Student: Our target is a cytochrome from Mycobacteriaceae, and the sequence may be just one domain of it. Cytochromes are haem proteins, best known for moving electrons. The two chains are:
Target: MNAEVDTVPRMLAARLPEPAEDDPAVIVLGERLHGILVALGVAPRDWLRIARRLEVPDTRTAAALGAYVDVLVAERCRCPGEDLVSDLVAFEVDGRGLTADELRLIVVGLLTS
Starting binder: MKKKKLKKILKIAKIILEEFFDYFEKKGKKFIITKKQIDNALDFIKKYYADSSEDDILDFLKEFLKKIAERNGDEEYIKLVEEFFDLL

Predicted structure:
Amino acid sequence: MNAEVDTVPRMLAARLPEPAEDDPAVIVLGERLHGILVALGVAPRDWLRIARRLEVPDTRTAAALGAYVDVLVAERCRCPGEDLVSDLVAFEVDGRGLTADELRLIVVGLLTS
Amino acid sequence: MKKKKLKKILKIAKIILEEFFDYFEKKGKKFIITKKQIDNALDFIKKYYADSSEDDILDFLKEFLKKIAERNGDEEYIKLVEEFFDLL
């Protein structure tokens, strides 16, 4: 995983949206979290729920966030899109794809960073 | 079918906003927000919240209005926003 430390930030940067300070989502979520949610391909209807889970981190909210991410990853495995989760699903290290646990940790790590 | 639900969702959002501004007026306070900011929030609800519950609309509007107050430096207004939404 150490070799991926520089790669994931570059993959994220390629998917970040243009700044739009007038956007209600940017106003509510802040530029950083909004950009990460857009890049990951998270449905906008889920954005506020995710933000609230990040604000009050405990065992229950962390489990709910992980479960949401697992579902999102599974959806992109079945039907790749134009988003960072699909990029991560396709990503290989030494000819091997990332495990579901590794994908969850990366995506949760981006959301919590 | 989606068009009928969307009209209901937008009507609810507009009613909530009207009641919100009436609440501030009764407190002798003026909440500073532009028509563009209101229109952008309604457009966001129209685009992304058409299938969402009324509670999701309330949550979005509450956080949006709190952030507008915060951007304006209106720290006391953040509490008034919370109080209004607690009454709903």
Where on the target does the binder sit?

Tutor: On a patch with three characters. One loop is acidic: Glu21, Asp22 and Asp23. Next to it, helices offer a greasy surface: Pro24, Ala25, Ile27, Val28, Pro44, Trp47 and Leu48. Beyond that lies a basic edge, Arg45, Arg49 and Arg52. The binder, an 88-residue miniprotein, covers the patch with its helices 2 and 3. Bear in mind that every structure and binding outcome we discuss is a computer estimate based on modelled interfaces; nothing has been measured.

Student: Round 1 puts isoleucine in place of Asp56 and leucine in place of Phe64, both on the binder's helix 3. How does it fare?

Tutor: Computed binding is essentially unchanged, so the template stays as it is. Asp56 forms a salt bridge with the target's Arg49, and Ile56 has no steady contact. Phe64 lies against the target's Pro24, Ile27 and Val28, and Leu64 still reaches all three. Leucine is also greasy, which probably helps it stand in for phenylalanine here. Two neighbouring contacts disappear as well, Glu63 with Leu48 and Ile68 with Ile27, yet the prediction barely moves.

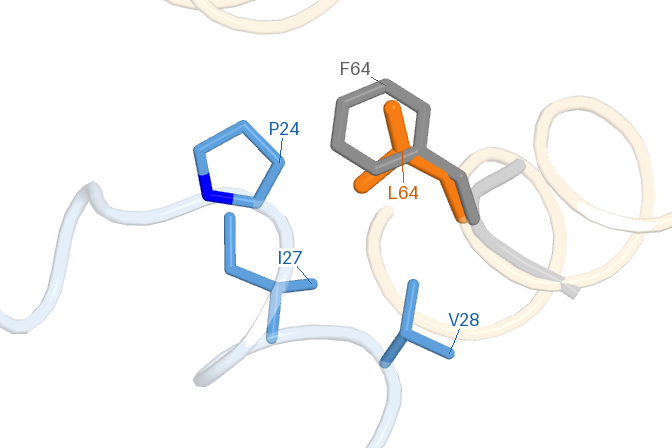
Binder residue 64 with leucine (orange) in place of phenylalanine (gray), beside the target's Pro24, Ile27 and Val28 (blue). Throughout, dashed lines are the polar contacts of just the one model drawn; a bond that most other predictions lack is treated as absent in the text.

Student: Round 2 tries tyrosine in place of Phe64, with serine in place of Arg71 further along helix 3. What happens?

Tutor: The pair is predicted to bind about as well as the template, which again stays. Tyr64 keeps Pro24, Ile27 and Val28, presumably because it retains an aromatic ring. Arg71's side chain hydrogen-bonds to the backbone of the target's Glu21 and rests on Ile27; the shorter Ser71 does neither. Glu63 gains a contact with Val28, but we can't say whether that makes up for the loss.

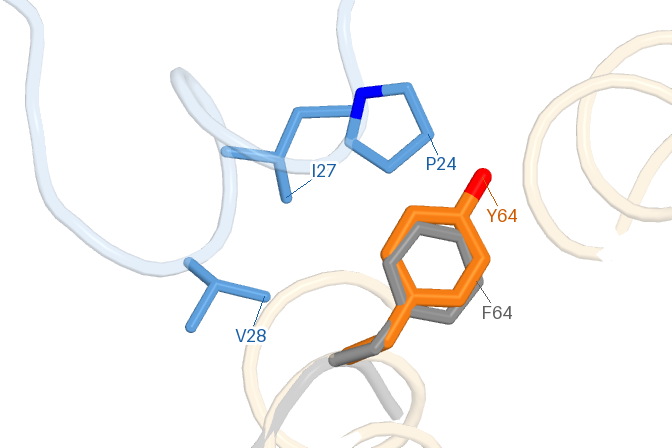
Tyrosine in place of the binder's Phe64, near the target's Pro24, Ile27 and Val28.

Student: In round 3, leucine replaces Phe60 and methionine replaces Phe64, so both rings on helix 3 go together. And the result?

Tutor: This is a far poorer predicted binder, and the template is kept. Phe60 touches the target's Pro24 and Val28, while Phe64 covers Pro24, Ile27 and Val28. With both replaced, the model can't settle on a reliable placement, so there are no new contacts to read. Losing two aromatic surfaces at once is a plausible cause. Since Leu64 is tolerated in round 1, size at position 64 alone seems an incomplete answer.

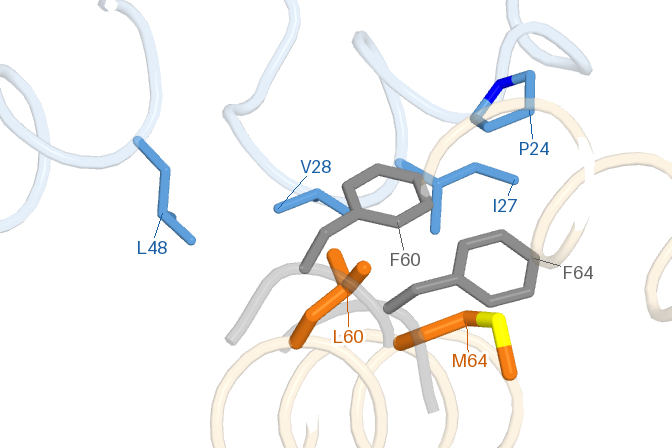
Leucine in place of Phe60 and methionine in place of Phe64 on the binder, with the target's Pro24, Ile27, Val28 and Leu48.

Student: Round 4 moves to helix 2 and the loop after it: tryptophan in place of Phe44, and leucine in place of Tyr49. Does the model like them?

Tutor: Yes, it computes the pair to be favorable, and both mutations enter the template. Phe44 already meets the target's Pro24, Ala25 and Trp47; Trp44 holds these and adds Pro44. Tyr49 only grazes Pro44 and Leu48, whereas Leu49 settles against Arg45. The larger aromatic surface of tryptophan may help on this greasy ground, but the two mutations come together, so their shares are unknown.

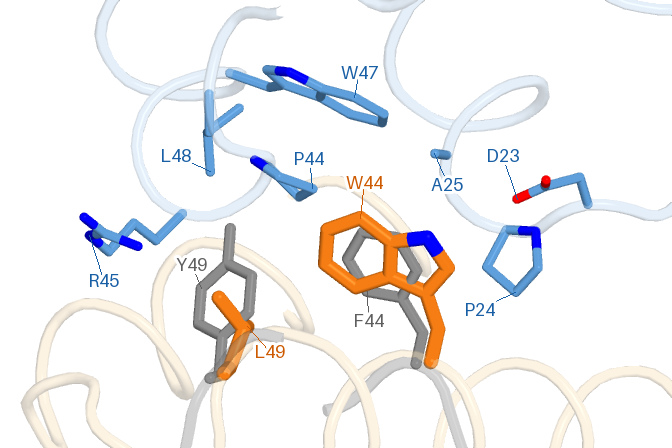
Tryptophan in place of Phe44 and leucine in place of Tyr49 on the binder, by the target's Asp23, Pro24, Ala25, Pro44, Arg45, Trp47 and Leu48.

Student: Round 5 removes two charges: asparagine in place of Lys36 on helix 2, and methionine in place of Glu63 on helix 3. What is the outcome?

Tutor: Computed binding goes down, so neither is carried forward. Lys36 pairs with the target's Asp22, and Glu63 with Arg52; neutral side chains can't form those salt bridges. Met63 does keep Leu48 and gain Val28, and Phe60 picks up Leu48. Against that, Trp44 loses Pro44 and Leu49 loses Arg45. The lost charge pairing may outweigh the extra greasy contact.

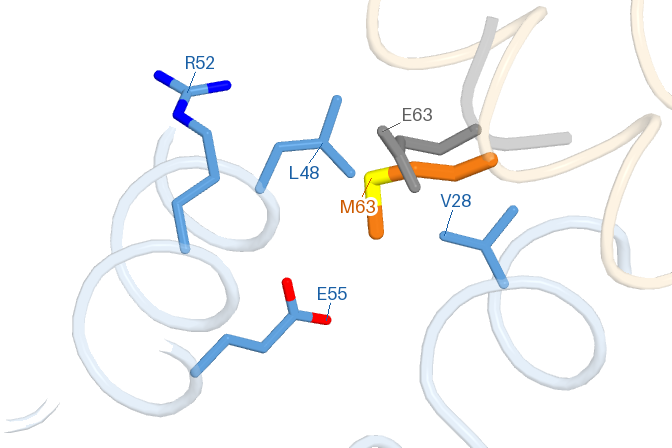
Methionine in place of the binder's Glu63, near the target's Val28, Leu48, Arg52 and Glu55.

Student: Round 6 has arginine in place of Asp59 and leucine in place of Phe60, neighbours on helix 3. How do they do?

Tutor: Together they are predicted to destabilize the complex severely, and the template stands. Asp59 makes a salt bridge with the target's Arg52, and Phe60 touches Pro24 and Val28. The variant has no dependable modelled placement. Arginine would set positive charge against positive charge, a likely problem, though Leu60 also appears in round 3's steep drop and may share the blame.

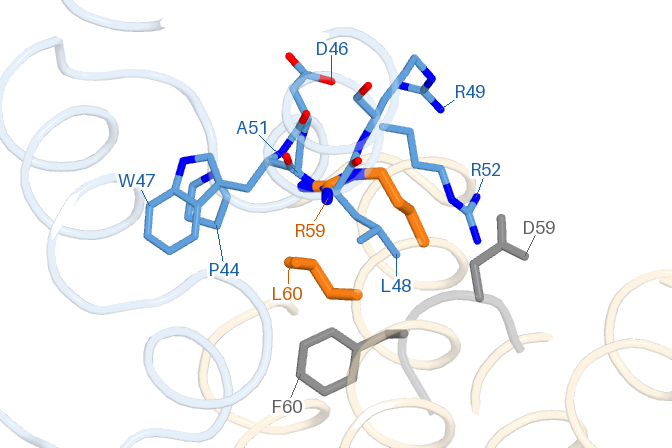
Arginine in place of Asp59 and leucine in place of Phe60, laid onto the earlier design's pose, with the target's Pro44, Asp46, Trp47, Leu48, Arg49, Ala51 and Arg52.

Student: Round 7 brings back asparagine in place of Lys36, now with methionine in place of Ile68 on helix 3. Any different?

Tutor: By the model, this pair is neither more nor less likely to bind, and the template doesn't change. Asn36 again gives up the salt bridge with the target's Asp22. Met68 stays on Ile27, as one flexible greasy side chain replacing another might. Because Asn36 costs nothing visible here, the drop in round 5 probably owes more to Met63, unless Met68 is hiding a penalty.

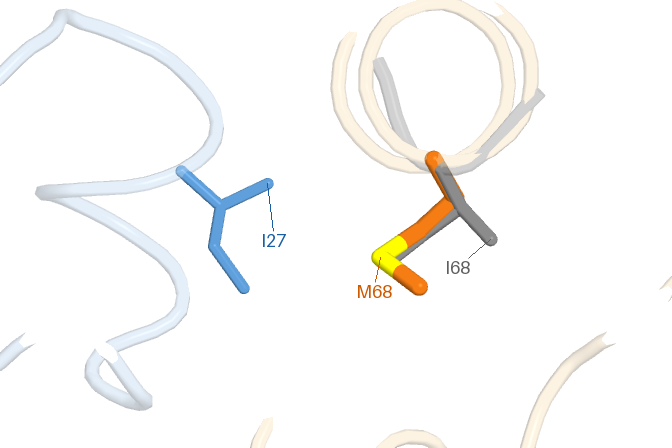
Methionine in place of the binder's Ile68, beside the target's Ile27.

Student: Round 8 puts tyrosine in place of the same Lys36, and histidine in place of Ser52 in the loop. What does the model say?

Tutor: It computes the pair to be strongly unfavorable, and the template remains. Tyr36 still lies against the target's Asp22 but has lost the salt bridge. His52 gains contact with Arg45, including a side-chain hydrogen bond to its backbone, where Ser52 has only a glancing touch. Leu49 lets go of Arg45. These contacts don't explain so large a fall, especially as Asn36 loses the same salt bridge harmlessly in round 7.

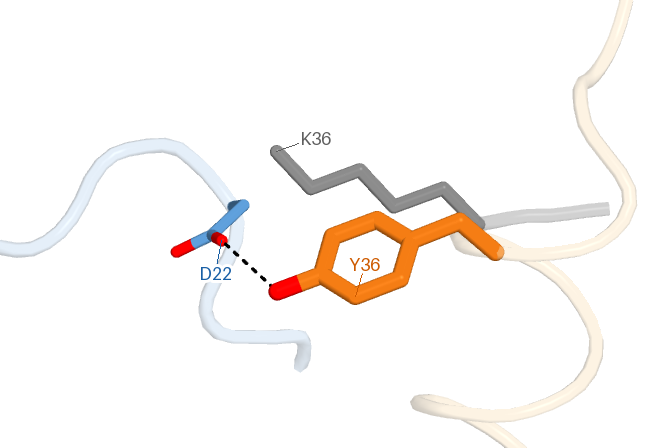
Tyrosine in place of the binder's Lys36, next to the target's Asp22.

Student: Round 9 places tyrosine in place of Trp44 and valine in place of Ile68. Where does that lead?

Tutor: To a much poorer predicted binder; Trp44 and Ile68 stay. Tyr44 holds on to the target's Pro24, Ala25 and Trp47 but loses Pro44, and Val68 no longer reaches Ile27 steadily. Both replacements are smaller, so reduced greasy contact is a reasonable inference. It is hardly the full story, since the starting Phe44 also lacks Pro44.

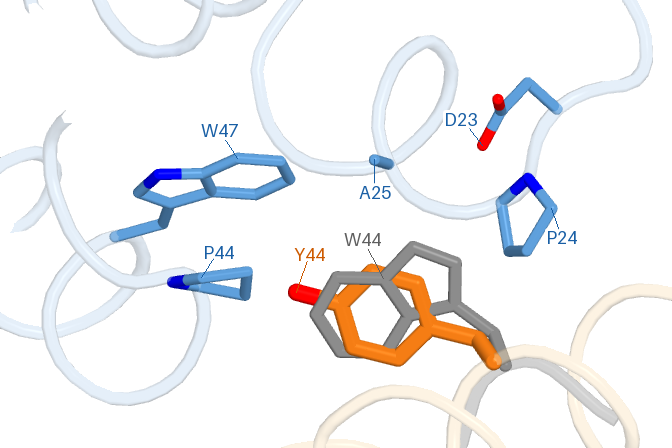
Tyrosine in place of the binder's Trp44, by the target's Asp23, Pro24, Ala25, Pro44 and Trp47.

Student: In round 10, asparagine replaces Asp56 and proline replaces Asp59, both on helix 3. Does the complex hold up?

Tutor: Not well: computed binding goes down sharply, and the template is retained. Pro59 still touches the target's Arg52 but can't form Asp59's salt bridge. Asp56 merely brushes Arg49 in this template's model, and Asn56 merely brushes Arg45. Leu49 also loses Arg45, and Lys67 loses Val28. Proline fits poorly within a helix, so it may disturb more than its own contact.

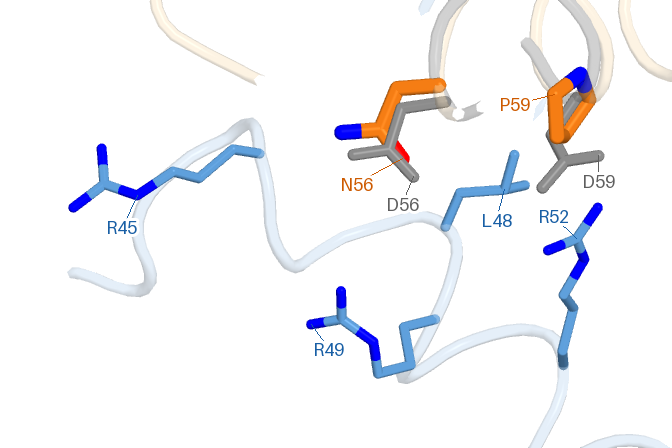
Asparagine in place of Asp56 and proline in place of Asp59 on the binder, near the target's Arg45, Leu48, Arg49 and Arg52.

Student: Round 11 offers glutamine in place of Ala41 on helix 2 and tryptophan in place of Arg71 on helix 3. Better or worse?

Tutor: Far less likely to bind, by the model, so the template keeps Ala41 and Arg71. Gln41 stays on the target's Pro24 and adds a side-chain hydrogen bond to the backbone of Asp22, but Trp71 loses Ile27. Around them, Ile33 and Gln37 gain Asp22 and Trp44 gains Asp23, while Lys36 loses its salt bridge with Asp22, Asn40 loses Pro24 and Trp44 loses Pro44. Perhaps the bulkier side chains shift the binder; the contacts alone don't settle it.

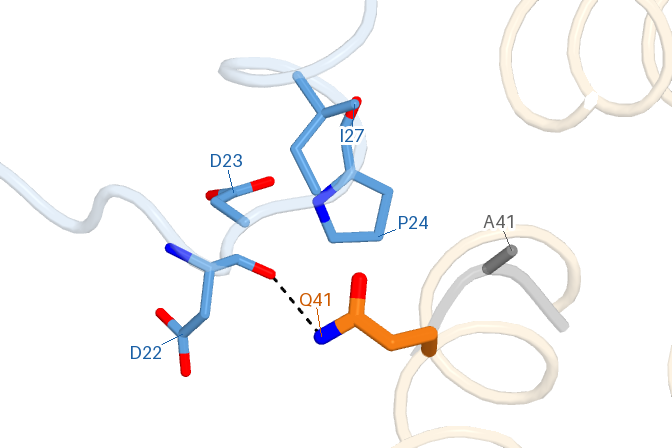
Glutamine in place of the binder's Ala41, near the target's Asp22, Asp23, Pro24 and Ile27.

Student: Round 12 returns to the two rings, with tyrosine in place of Phe60 and isoleucine in place of Phe64. What now?

Tutor: The pair is predicted to destabilize the complex badly, and both phenylalanines stay. No trustworthy placement emerges, so the fate of their contacts with the target's Pro24, Ile27 and Val28 can't be read. Tyr60 brings a polar hydroxyl to a greasy area, which may hurt, but Ile64 could be responsible instead.

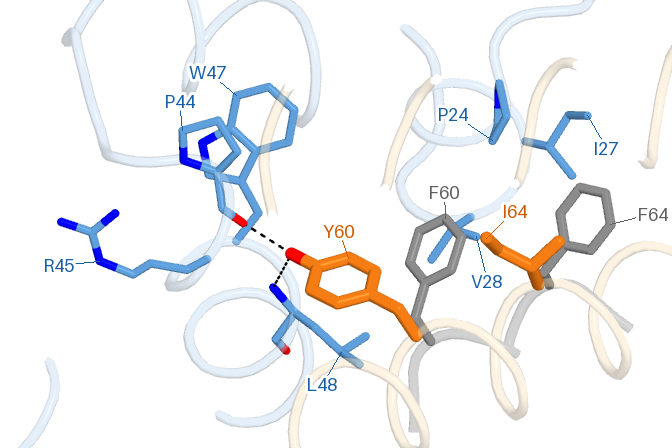
Tyrosine in place of Phe60 and isoleucine in place of Phe64 on the binder, with the target's Pro24, Ile27, Val28, Pro44, Arg45, Trp47 and Leu48.

Student: Round 13 sets proline in place of Glu63 and alanine in place of Lys67, again on helix 3. How does it turn out?

Tutor: It is a far poorer predicted binder, and the template is unaltered. Pro63 loses Leu48 and the salt bridge with the target's Arg52, touching Val28 instead. Ala67 keeps Ile27 but is too short to hold Val28. Trp44 loses Pro44 and Leu49 loses Arg45 too. Lost charge and a proline within a helix are both likely contributors.

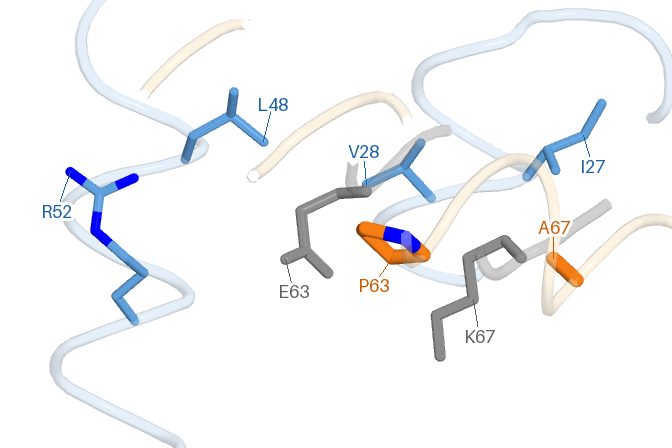
Proline in place of Glu63 and alanine in place of Lys67 on the binder, by the target's Ile27, Val28, Leu48 and Arg52.

Student: Round 14 has asparagine in place of Tyr48, at the end of helix 2, and proline in place of Ser53 in the loop. What does the prediction show?

Tutor: Computed binding goes up, and both mutations join the template. The contacts don't explain why: Asn48 touches the target's Pro44 just as Tyr48 does, and residue 53 has no steady target contact before or after. Proline might stiffen the loop, but that is a guess, and the pair can't be separated.

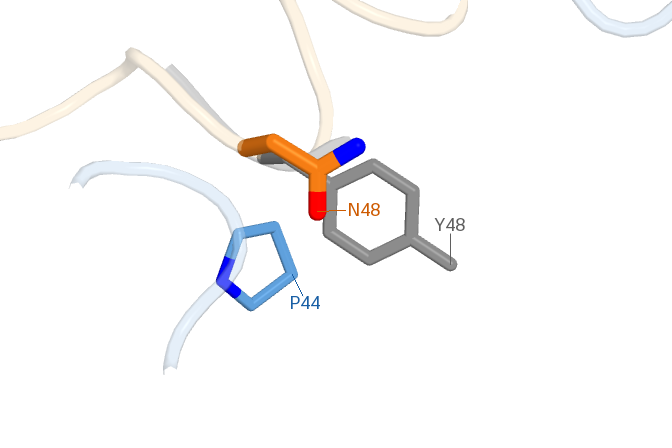
Asparagine in place of the binder's Tyr48, beside the target's Pro44.

Student: Round 15 tests tryptophan in place of Phe60, alongside isoleucine in place of Phe64. Does a bigger ring help at 60?

Tutor: Not in this pairing: it is computed to be unfavorable, and the template stays. Trp60 keeps Val28 and reaches the target's Ala25, Leu29, Trp47 and Leu48, but leaves Pro24. Ile64 loses Ile27. Glu63 gains Val28, while Ala41 loses Pro24 and Asp59 loses its packing on Arg52. Tryptophan's bulk may push neighbours out of place, so more contacts at one position needn't mean a better interface.

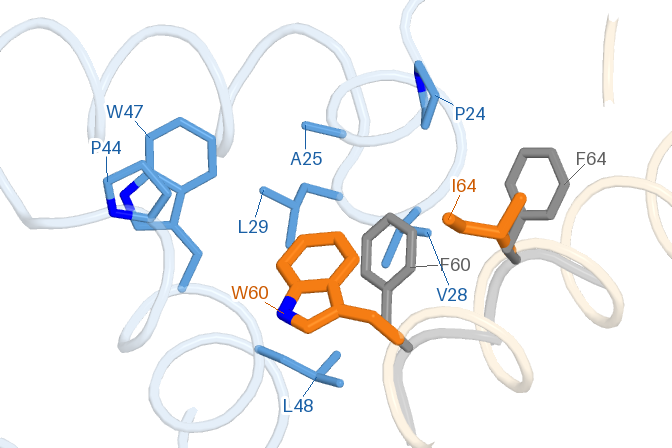
Tryptophan in place of Phe60 and isoleucine in place of Phe64 on the binder, near the target's Pro24, Ala25, Val28, Leu29, Pro44, Trp47 and Leu48.

Student: Round 16 combines glutamine in place of Ala41 with aspartate in place of Phe64. What is the verdict?

Tutor: Computed binding collapses, and the template is kept. Ala41 touches the target's Pro24, and Phe64 covers Pro24, Ile27 and Val28; the variant has no reliable placement to compare. A charged aspartate on that greasy surface is a likely culprit, though Gln41 also features in round 11's large drop.

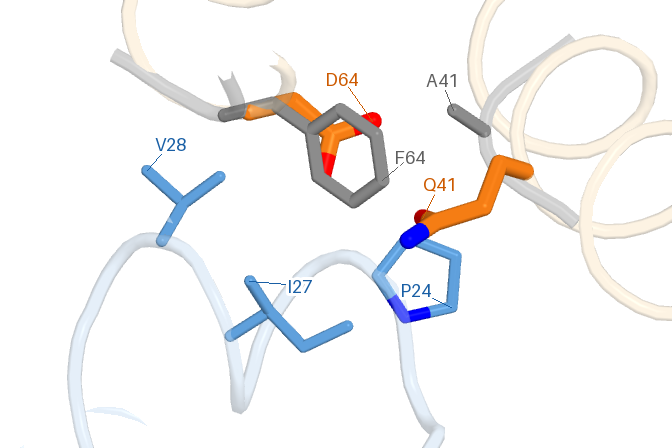
Glutamine in place of Ala41 and aspartate in place of Phe64 on the binder, with the target's Pro24, Ile27 and Val28.

Student: So which design comes out best overall?

Tutor: The one from round 14, a better predicted binder than the start. It carries Trp44, Asn48, Leu49 and Pro53.
Final binder: MKKKKLKKILKIAKIILEEFFDYFEKKGKKFIITKKQIDNALDWIKKNLADSPEDDILDFLKEFLKKIAERNGDEEYIKLVEEFFDLL

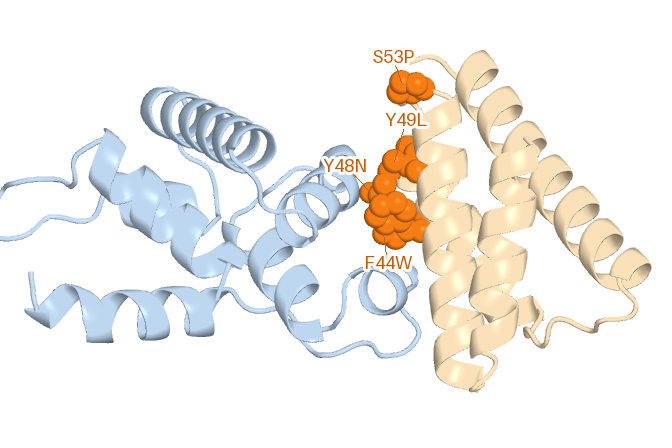
The whole final complex, with the target in pale blue, the binder in pale orange and the side chains that differ from the start as orange spheres.

Student: What, then, does this target want from a binder?

Tutor: The predictions favor a greasy core flanked by matched charges. At the core, position 60 looks best as phenylalanine: leucine, tyrosine and tryptophan all appear only in losing pairs. Position 64 wants a greasy side chain; leucine and tyrosine hold level, while methionine, isoleucine and aspartate occur only in pairs that lose. Tryptophan is favored at 44, and 68 accepts isoleucine or methionine against the target's Ile27.

Toward the target's arginines, keep acids at 59 and 63, both facing Arg52; every replacement tried there comes with a loss. The acid at 56 seems less critical, since isoleucine is tolerated in one pair. Toward the acidic loop, Lys36 can pair with Asp22, yet asparagine can also serve, and Arg71 can become serine without visible cost. Small Ala41 looks safer than glutamine.

Avoid proline within helix 3, positive charge at 59 and negative charge at 64. Most of these mutations come in pairs, so treat each lesson as a lead worth testing singly.